User: The target is a bacterial ABM domain-containing protein.

Target sequence: MIERHVTFNVIPGKEKDFETLFKEEYSIAMSRQPGFGSVTLLKEHEKEAVYQMVIRFQSLETAAAWRDPADQKALSPKIKALYKESTVQVYEVITQKIAS

Starting minibinder: MSREERRMRRRLRRNAYAILLKYGGFGGKDAGEKMLRAVRRELERLPEEEREIFVEIFIRELKRFVDEKKYKRLKRRVREILELVNL

A model of the two together, with the target as the first chain:
């Protein structure tokens, strides 16, 4: 299980557009992909316009395949227009506990 | 192809994906240069006989992550790095 953390500095004033694009288009397209685990959009609690997308895929291979669909290719420029900066970290999931 | 060659190519492909997933998507302005530094570090770690194979795999997979203009530029830069590392 692979987890990617993408931190975004969203352009001030574009926060609602960024949230809407993620909620209504980007997350839905991603959720249809083979090997999709989960995706979550977080807003930093105390900072304006700071977000993190947390993405799980079964493997490096299935995460890489998300770059292939036509709708991902159409959506990527739309997201890039809404942020100033981003950074990415890639992790292997070693363990997880979920509240029962 | 031998079992060892298949295992080696799979390892090289996974290493390429790790770089591309980190720098090939939503990265900032410096993502291209950070990607090239990561490629150089990987080539320096690899045995000489694996370097050309890694570059072949990386360039093939790179096409999936970037637009055509960035692809042509980064492809050229990766091949230049390979030449430098092999000196």
């Amino acid at each position: 299980m692979i987890e990617r953390h993408v931190t975004f500095n969203v352009i001030p004033g574009k926060e609602k557009d960024f949230e809407t694009l993620f909620k209504e288009e980007y997350s839905i397209a991603m959720s249809r992909q083979p090997g999709f685990g989960s995706v979550t959009l977080l807003k930093e609690h105390e900072k304006e316009a700071v977000y993190q997308m947390v993405i799980r895929f079964q493997s490096l291979e299935t995460a890489a395949a998300w770059r292939d669909p036509a709708d991902q290719k159409a959506l990527s420029p739309k997201i890039k227009a809404l942020y100033k900066e981003s950074t990415v970290q890639v992790y292997e999931v070693i363990t997880q506990k979920i509240a029962s | 192809m031998s079992r060892e060659e298949r295992r080696m190519r799979r390892r090289l492909r996974r290493n390429a994906y790790a770089i591309l997933l980190k720098y090939g998507g939503f990265g900032g302005k410096d993502a291209g240069e950070k990607m090239l530094r990561a490629v150089r570090r990987e080539l320096e770690r690899l045995p000489e006989e694996e370097r050309e194979i890694f570059v072949e795999i990386f360039i093939r997979e790179l096409k999936r992550f970037v637009d055509e203009k960035k692809y042509k530029r980064l492809k050229r830069r990766v091949r230049e790095i390979l030449e430098l590392v092999n000196l």

Advisor: All structures and binding effects here are computed, not measured, and may be mistaken.

User: What does Phe65Met, in the binder's third helix, do in the first round?

Advisor: Predicted binding is much weaker. Phe65 rests against the target's Ala64 and Arg67, and its backbone hydrogen-bonds to Arg67. With methionine, no reliable bound arrangement emerges. A flexible chain may be a poor replacement for a broad, rigid ring.

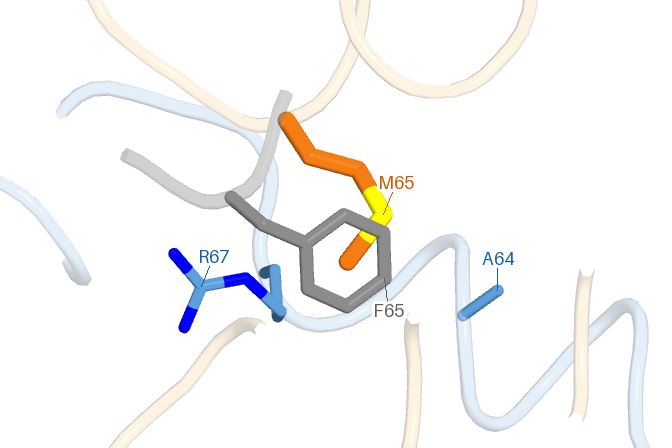
Phe65Met near the target's Ala64 and Arg67, with the old side chain gray, the new one orange and target residues blue. In every panel, a dashed line is a polar contact in that particular model; the text goes by what most predictions agree on, which may be fewer bonds.

User: What about Phe65Glu?

Advisor: It is a far poorer predicted binder, again with no dependable placement on the target. Glutamate could in principle pair with the target's Arg67, but that charge seems no substitute for the ring's nonpolar surface.

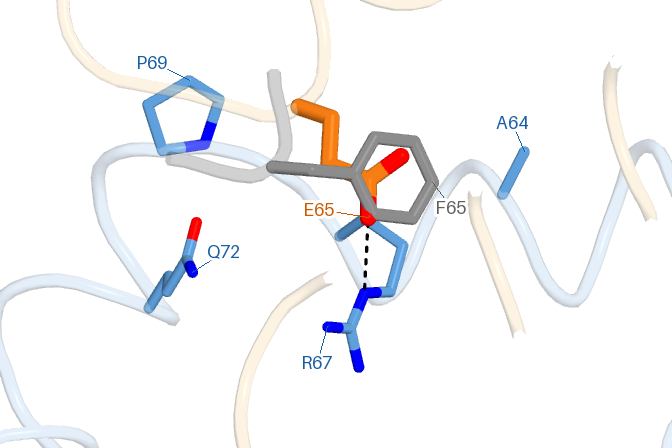
Phe65Glu with the target's Ala64, Arg67, Pro69 and Gln72.

User: And Arg64Trp, next door on the binder?

Advisor: Predicted affinity decreases. The binder's Arg64 forms a salt bridge with the target's Asp68, which neutral tryptophan cannot do. The new binding position is uncertain, so losing the charge pair is only a likely cause.

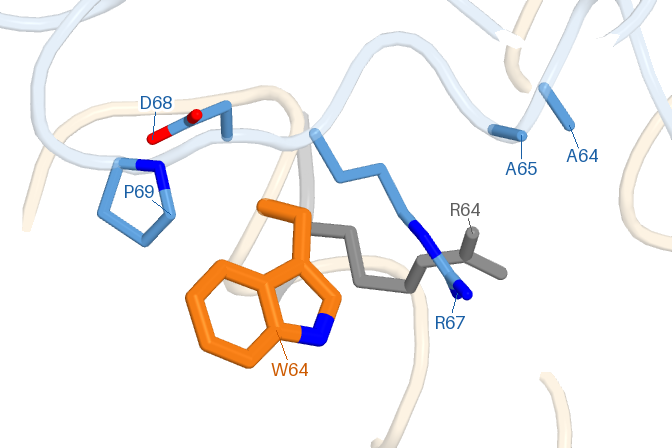
Arg64Trp with the target's Ala64, Ala65, Arg67, Asp68 and Pro69.

User: How does Asn15Gln, in the first helix, fare?

Advisor: The modelled interface improves, and this design becomes the template. Neither residue touches the target consistently, so contacts don't explain the gain. Glutamine generally suits helices better than asparagine and may steady this one.

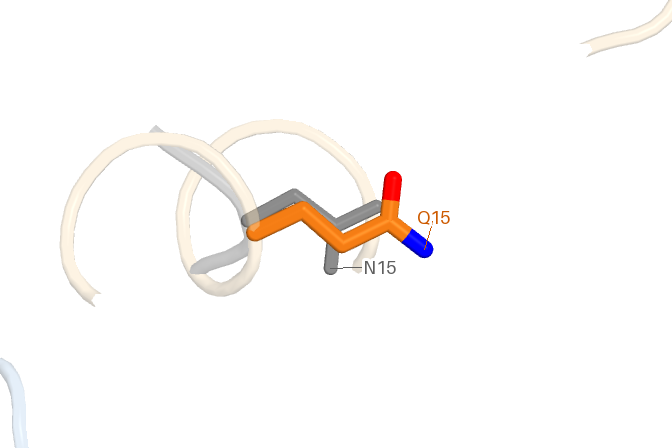
Asn15Gln, with no target residue close enough to draw.

User: What happens with Leu21Trp, further along that helix?

Advisor: Predicted binding becomes far weaker. In the starting design, Leu21 nestles against the target's Arg4, Leu60 and Ala63, with a hydrogen bond from its backbone to Arg4. The tryptophan variant has no convincing docked position, perhaps because the double ring is too large for that space.

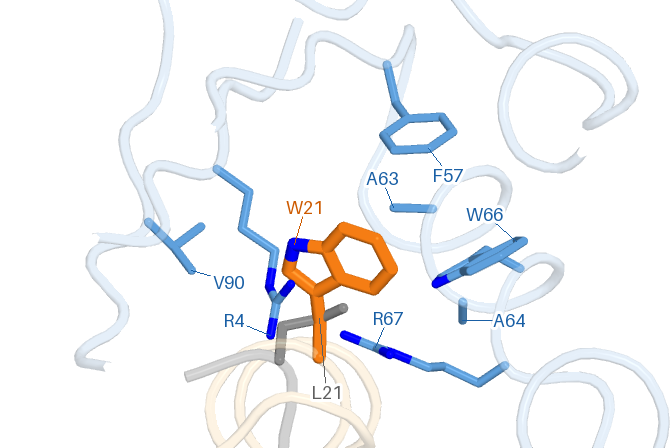
Leu21Trp with the target's Arg4, Phe57, Ala63, Ala64, Trp66, Arg67 and Val90.

User: And Glu48Pro, in the third helix?

Advisor: This gives a better predicted binder and joins Gln15 in the template. Position 48 has no lasting contact with the target before or after. Proline restricts the backbone and can suit the start of a helix, so the benefit may come through the binder's own fold.

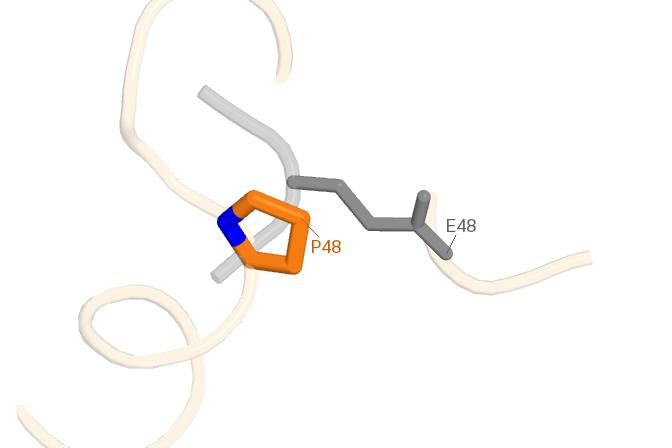
Glu48Pro, with no target residue near enough to show.

User: What does Ala18Val do in the first helix?

Advisor: Predicted affinity increases, so Val18 is carried forward too. Alanine makes no regular contact, whereas valine reaches the target's Leu60, which the binder's Leu21 stops touching. The binder's Lys22 regains a starting contact with the target's Val88, and the backbone of its Gly27 gains a hydrogen bond to the target's Ser86. A little more nonpolar bulk seems to seat the helix and the following loop better.

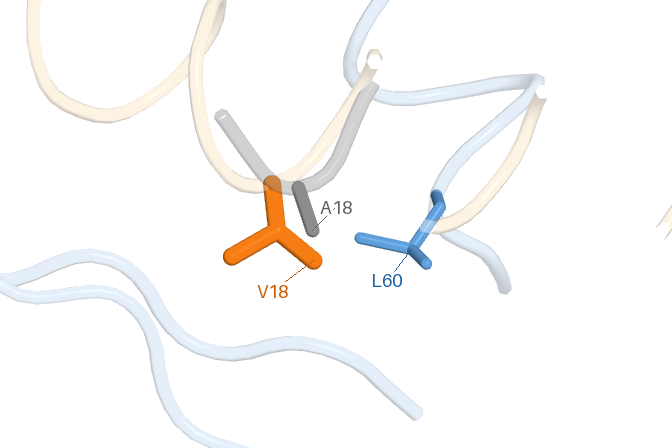
Ala18Val beside the target's Leu60.

User: How about Gly27Leu, in that loop?

Advisor: The modelled interface deteriorates sharply. The glycine's hydrogen bond to the target's Ser86 gives way to leucine leaning on Tyr83. Although the binder's Leu21 recovers its backbone bond to Arg4, its Phe26 loses contact with the target's Val6, Phe8 and Tyr83. The loop probably needs glycine's small size or flexibility to hold that ring in place.

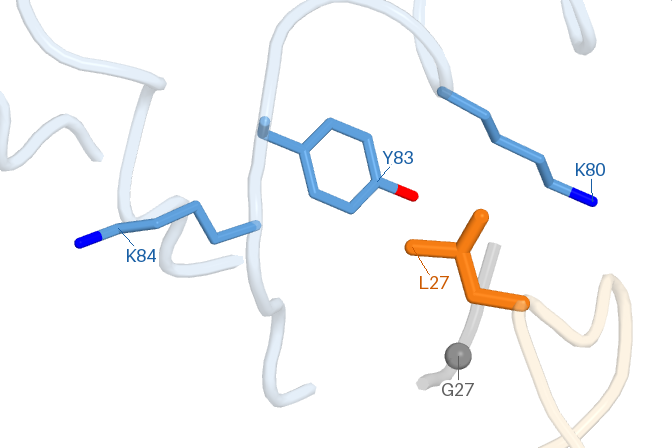
Gly27Leu with the target's Lys80, Tyr83 and Lys84, the old binder overlaid on the new pose.

User: What comes of Lys22Phe, in the first helix?

Advisor: The result is a much poorer predicted binder. Lys22 lies against Val88 on a target strand, while the phenylalanine variant cannot be placed with confidence. Valine is nonpolar, but a stiff ring may not fit where a slender lysine does.

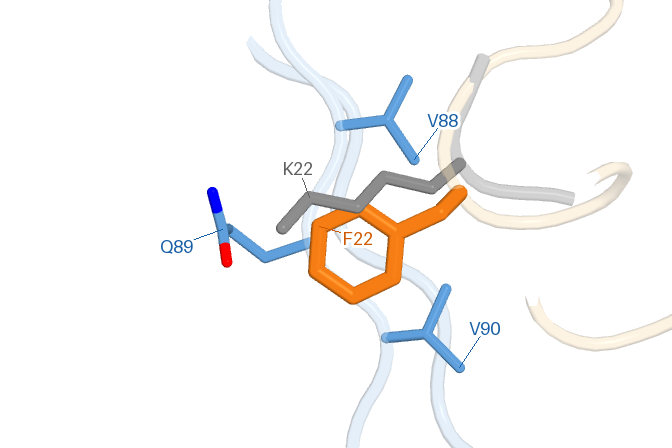
Lys22Phe with the target's Val88, Gln89 and Val90.

User: Back at binder position 65, what about Phe65Ile?

Advisor: Predicted affinity decreases steeply. Isoleucine still touches the target's Arg67 but loses the backbone hydrogen bond and the contact with Ala64. In the binder's loop, Phe26 parts from the target's Tyr83, and Gly28 loses its backbone bond to Ser86. A shorter, branched side chain may shift how the whole binder sits.

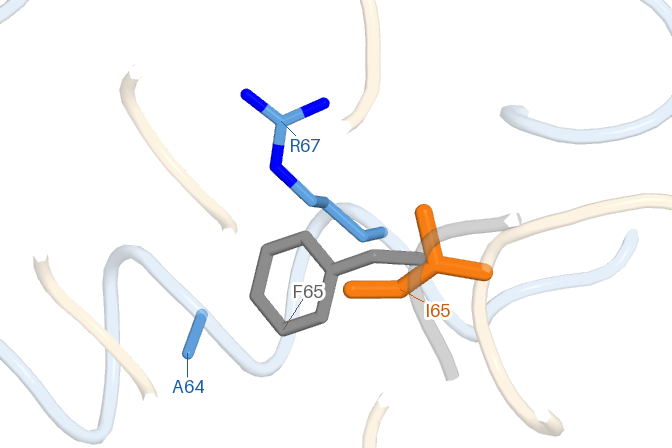
Phe65Ile with the target's Ala64 and Arg67.

User: And Phe65Met again, on the current template?

Advisor: Here too, predicted binding is much weaker. This time there is a bound arrangement to inspect: methionine touches the target's Arg67, without phenylalanine's hydrogen bond or its contact with Ala64. Being hydrophobic appears insufficient at this position.

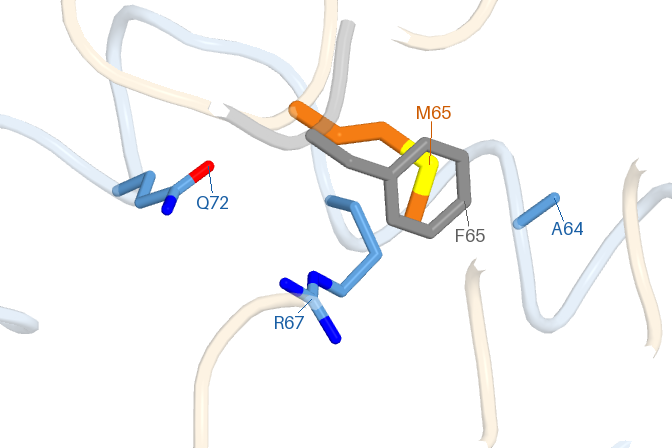
Phe65Met with the target's Ala64, Arg67 and Gln72.

User: What does the loop substitution Gly28Lys do?

Advisor: The modelled interface deteriorates. Gly28 pairs backbone to backbone with the target's Ser86. Lysine instead hydrogen-bonds to the backbone of the target's Lys80 and Tyr83 and rests on Tyr83, while the binder's Leu21 regains its bond to Arg4. However, Gly27 lets go of Ser86, and Phe26 comes away from the target's Ile79 and Tyr83. The new bonds apparently don't make up for disturbing the loop.

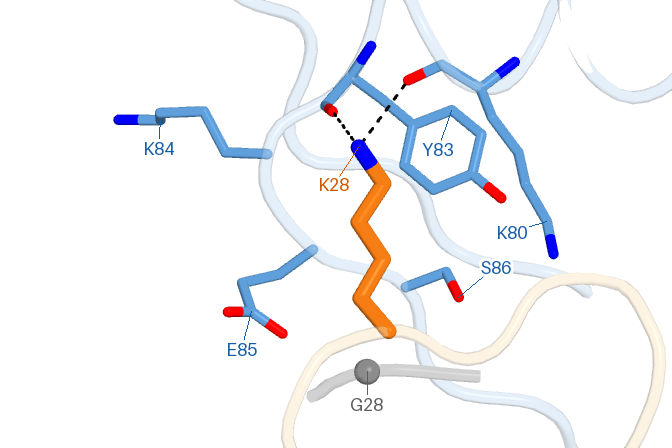
Gly28Lys with the target's Lys80, Tyr83, Lys84, Glu85 and Ser86.

User: And Lys22Gln?

Advisor: Predicted affinity decreases. Glutamine keeps lysine's contact with the target's Val88 and adds a hydrogen bond to that residue's backbone, but the binder's Gly27 loses its bond to Ser86. The loop's attachment may matter more than the added bond.

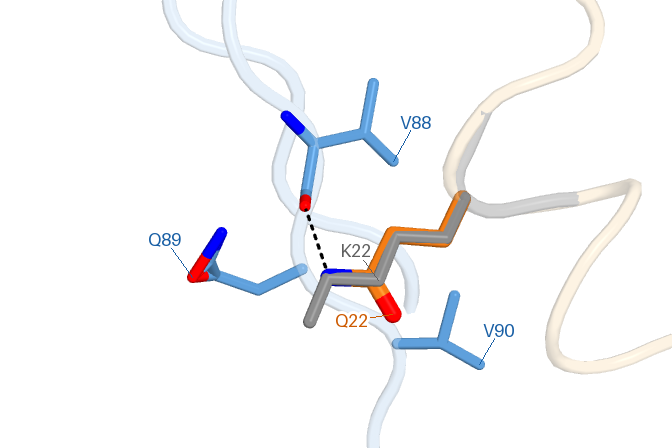
Lys22Gln with the target's Val88, Gln89 and Val90.

User: How does Tyr17Leu, in the first helix, compare?

Advisor: Predicted binding is essentially unchanged, and the template keeps tyrosine. Both side chains cover the target's Leu60, Glu61 and Ala64. With leucine, the binder's Leu21 also touches Leu60 and its Arg64 touches the target's Ala64, to no clear benefit. This spot seems to need nonpolar bulk, with the ring and hydroxyl optional.

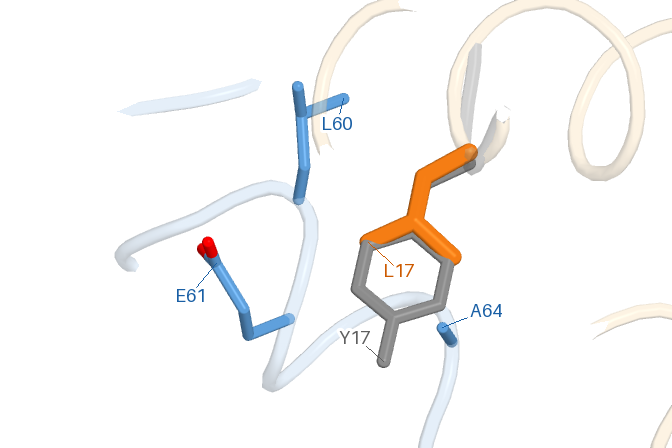
Tyr17Leu with the target's Leu60, Glu61 and Ala64.

User: What happens with Phe65Tyr?

Advisor: It is a poorer predicted binder, though the drop is smaller than with methionine, glutamate or isoleucine. Tyrosine still lies against the target's Arg67 and keeps the backbone hydrogen bond to it, but no longer touches Ala64. An aromatic ring seems to preserve part of the fit, while the added hydroxyl may nudge it out of position.

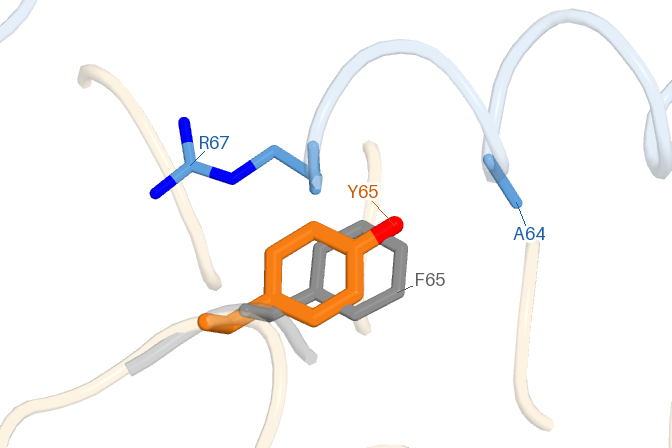
Phe65Tyr with the target's Ala64 and Arg67.

User: What about Val78Ile, in the fourth helix?

Advisor: Predicted affinity stays about level, so Val78 remains. Neither side chain engages the target consistently, and the binder seems to tolerate the extra carbon.

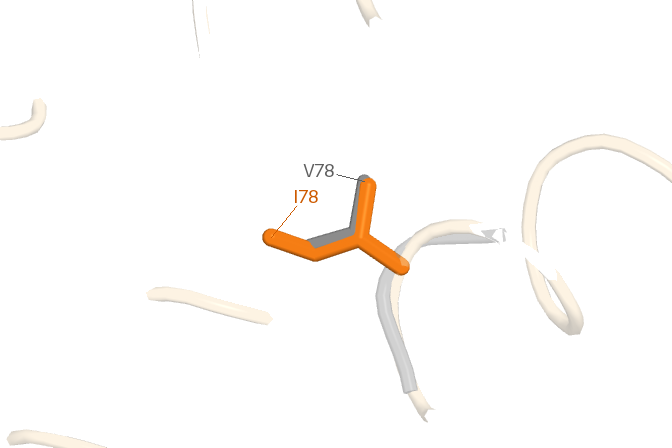
Val78Ile, with no target residue close enough to appear.

User: Which design comes out best overall?

Advisor: The template carrying Asn15Gln/Ala18Val/Glu48Pro is a far better predicted binder than the starting design, and its interface is modelled with confidence.

Final sequence: MSREERRMRRRLRRQAYVILLKYGGFGGKDAGEKMLRAVRRELERLPPEEREIFVEIFIRELKRFVDEKKYKRLKRRVREILELVNL

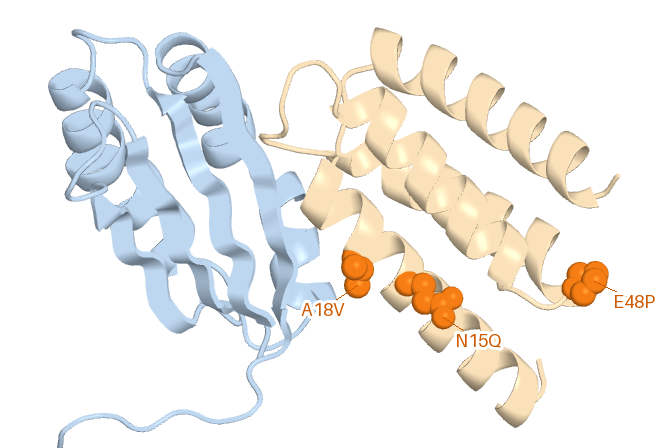
The whole final complex, with the target pale blue, the binder pale orange and the side chains that differ from the start as orange spheres.

User: What does this target want from a binder?

Advisor: The predictions favor a close nonpolar fit along the binder's first helix. Tyrosine or leucine at position 17 and valine at 18 cover the target's Leu60, while Leu21 rests on the target's Arg4 and Ala63. Slender Lys22 suits the target's Val88 better than glutamine or phenylalanine does. The binder's Arg14 also touches Leu60 and forms a salt bridge with the target's Glu61, though no round tests it.

In the loop, Phe26, also never substituted, sits among the target's Val6, Phe8, Tyr26, Ile79 and Tyr83. The predictions favor glycine at 27 and 28, where the backbone hydrogen-bonds to the target's Ser86. In the third helix, they favor Arg64 opposite the target's Asp68, and Phe65, over every alternative tried, against the target's Ala64 and Arg67. Away from the interface, Gln15 and Pro48 help, possibly by steadying the fold.

The changes to avoid, by these predictions, are bulky rings at binder positions 21, 22 and 64, large side chains in place of the two loop glycines, and replacement of Phe65, especially by a nonaromatic residue.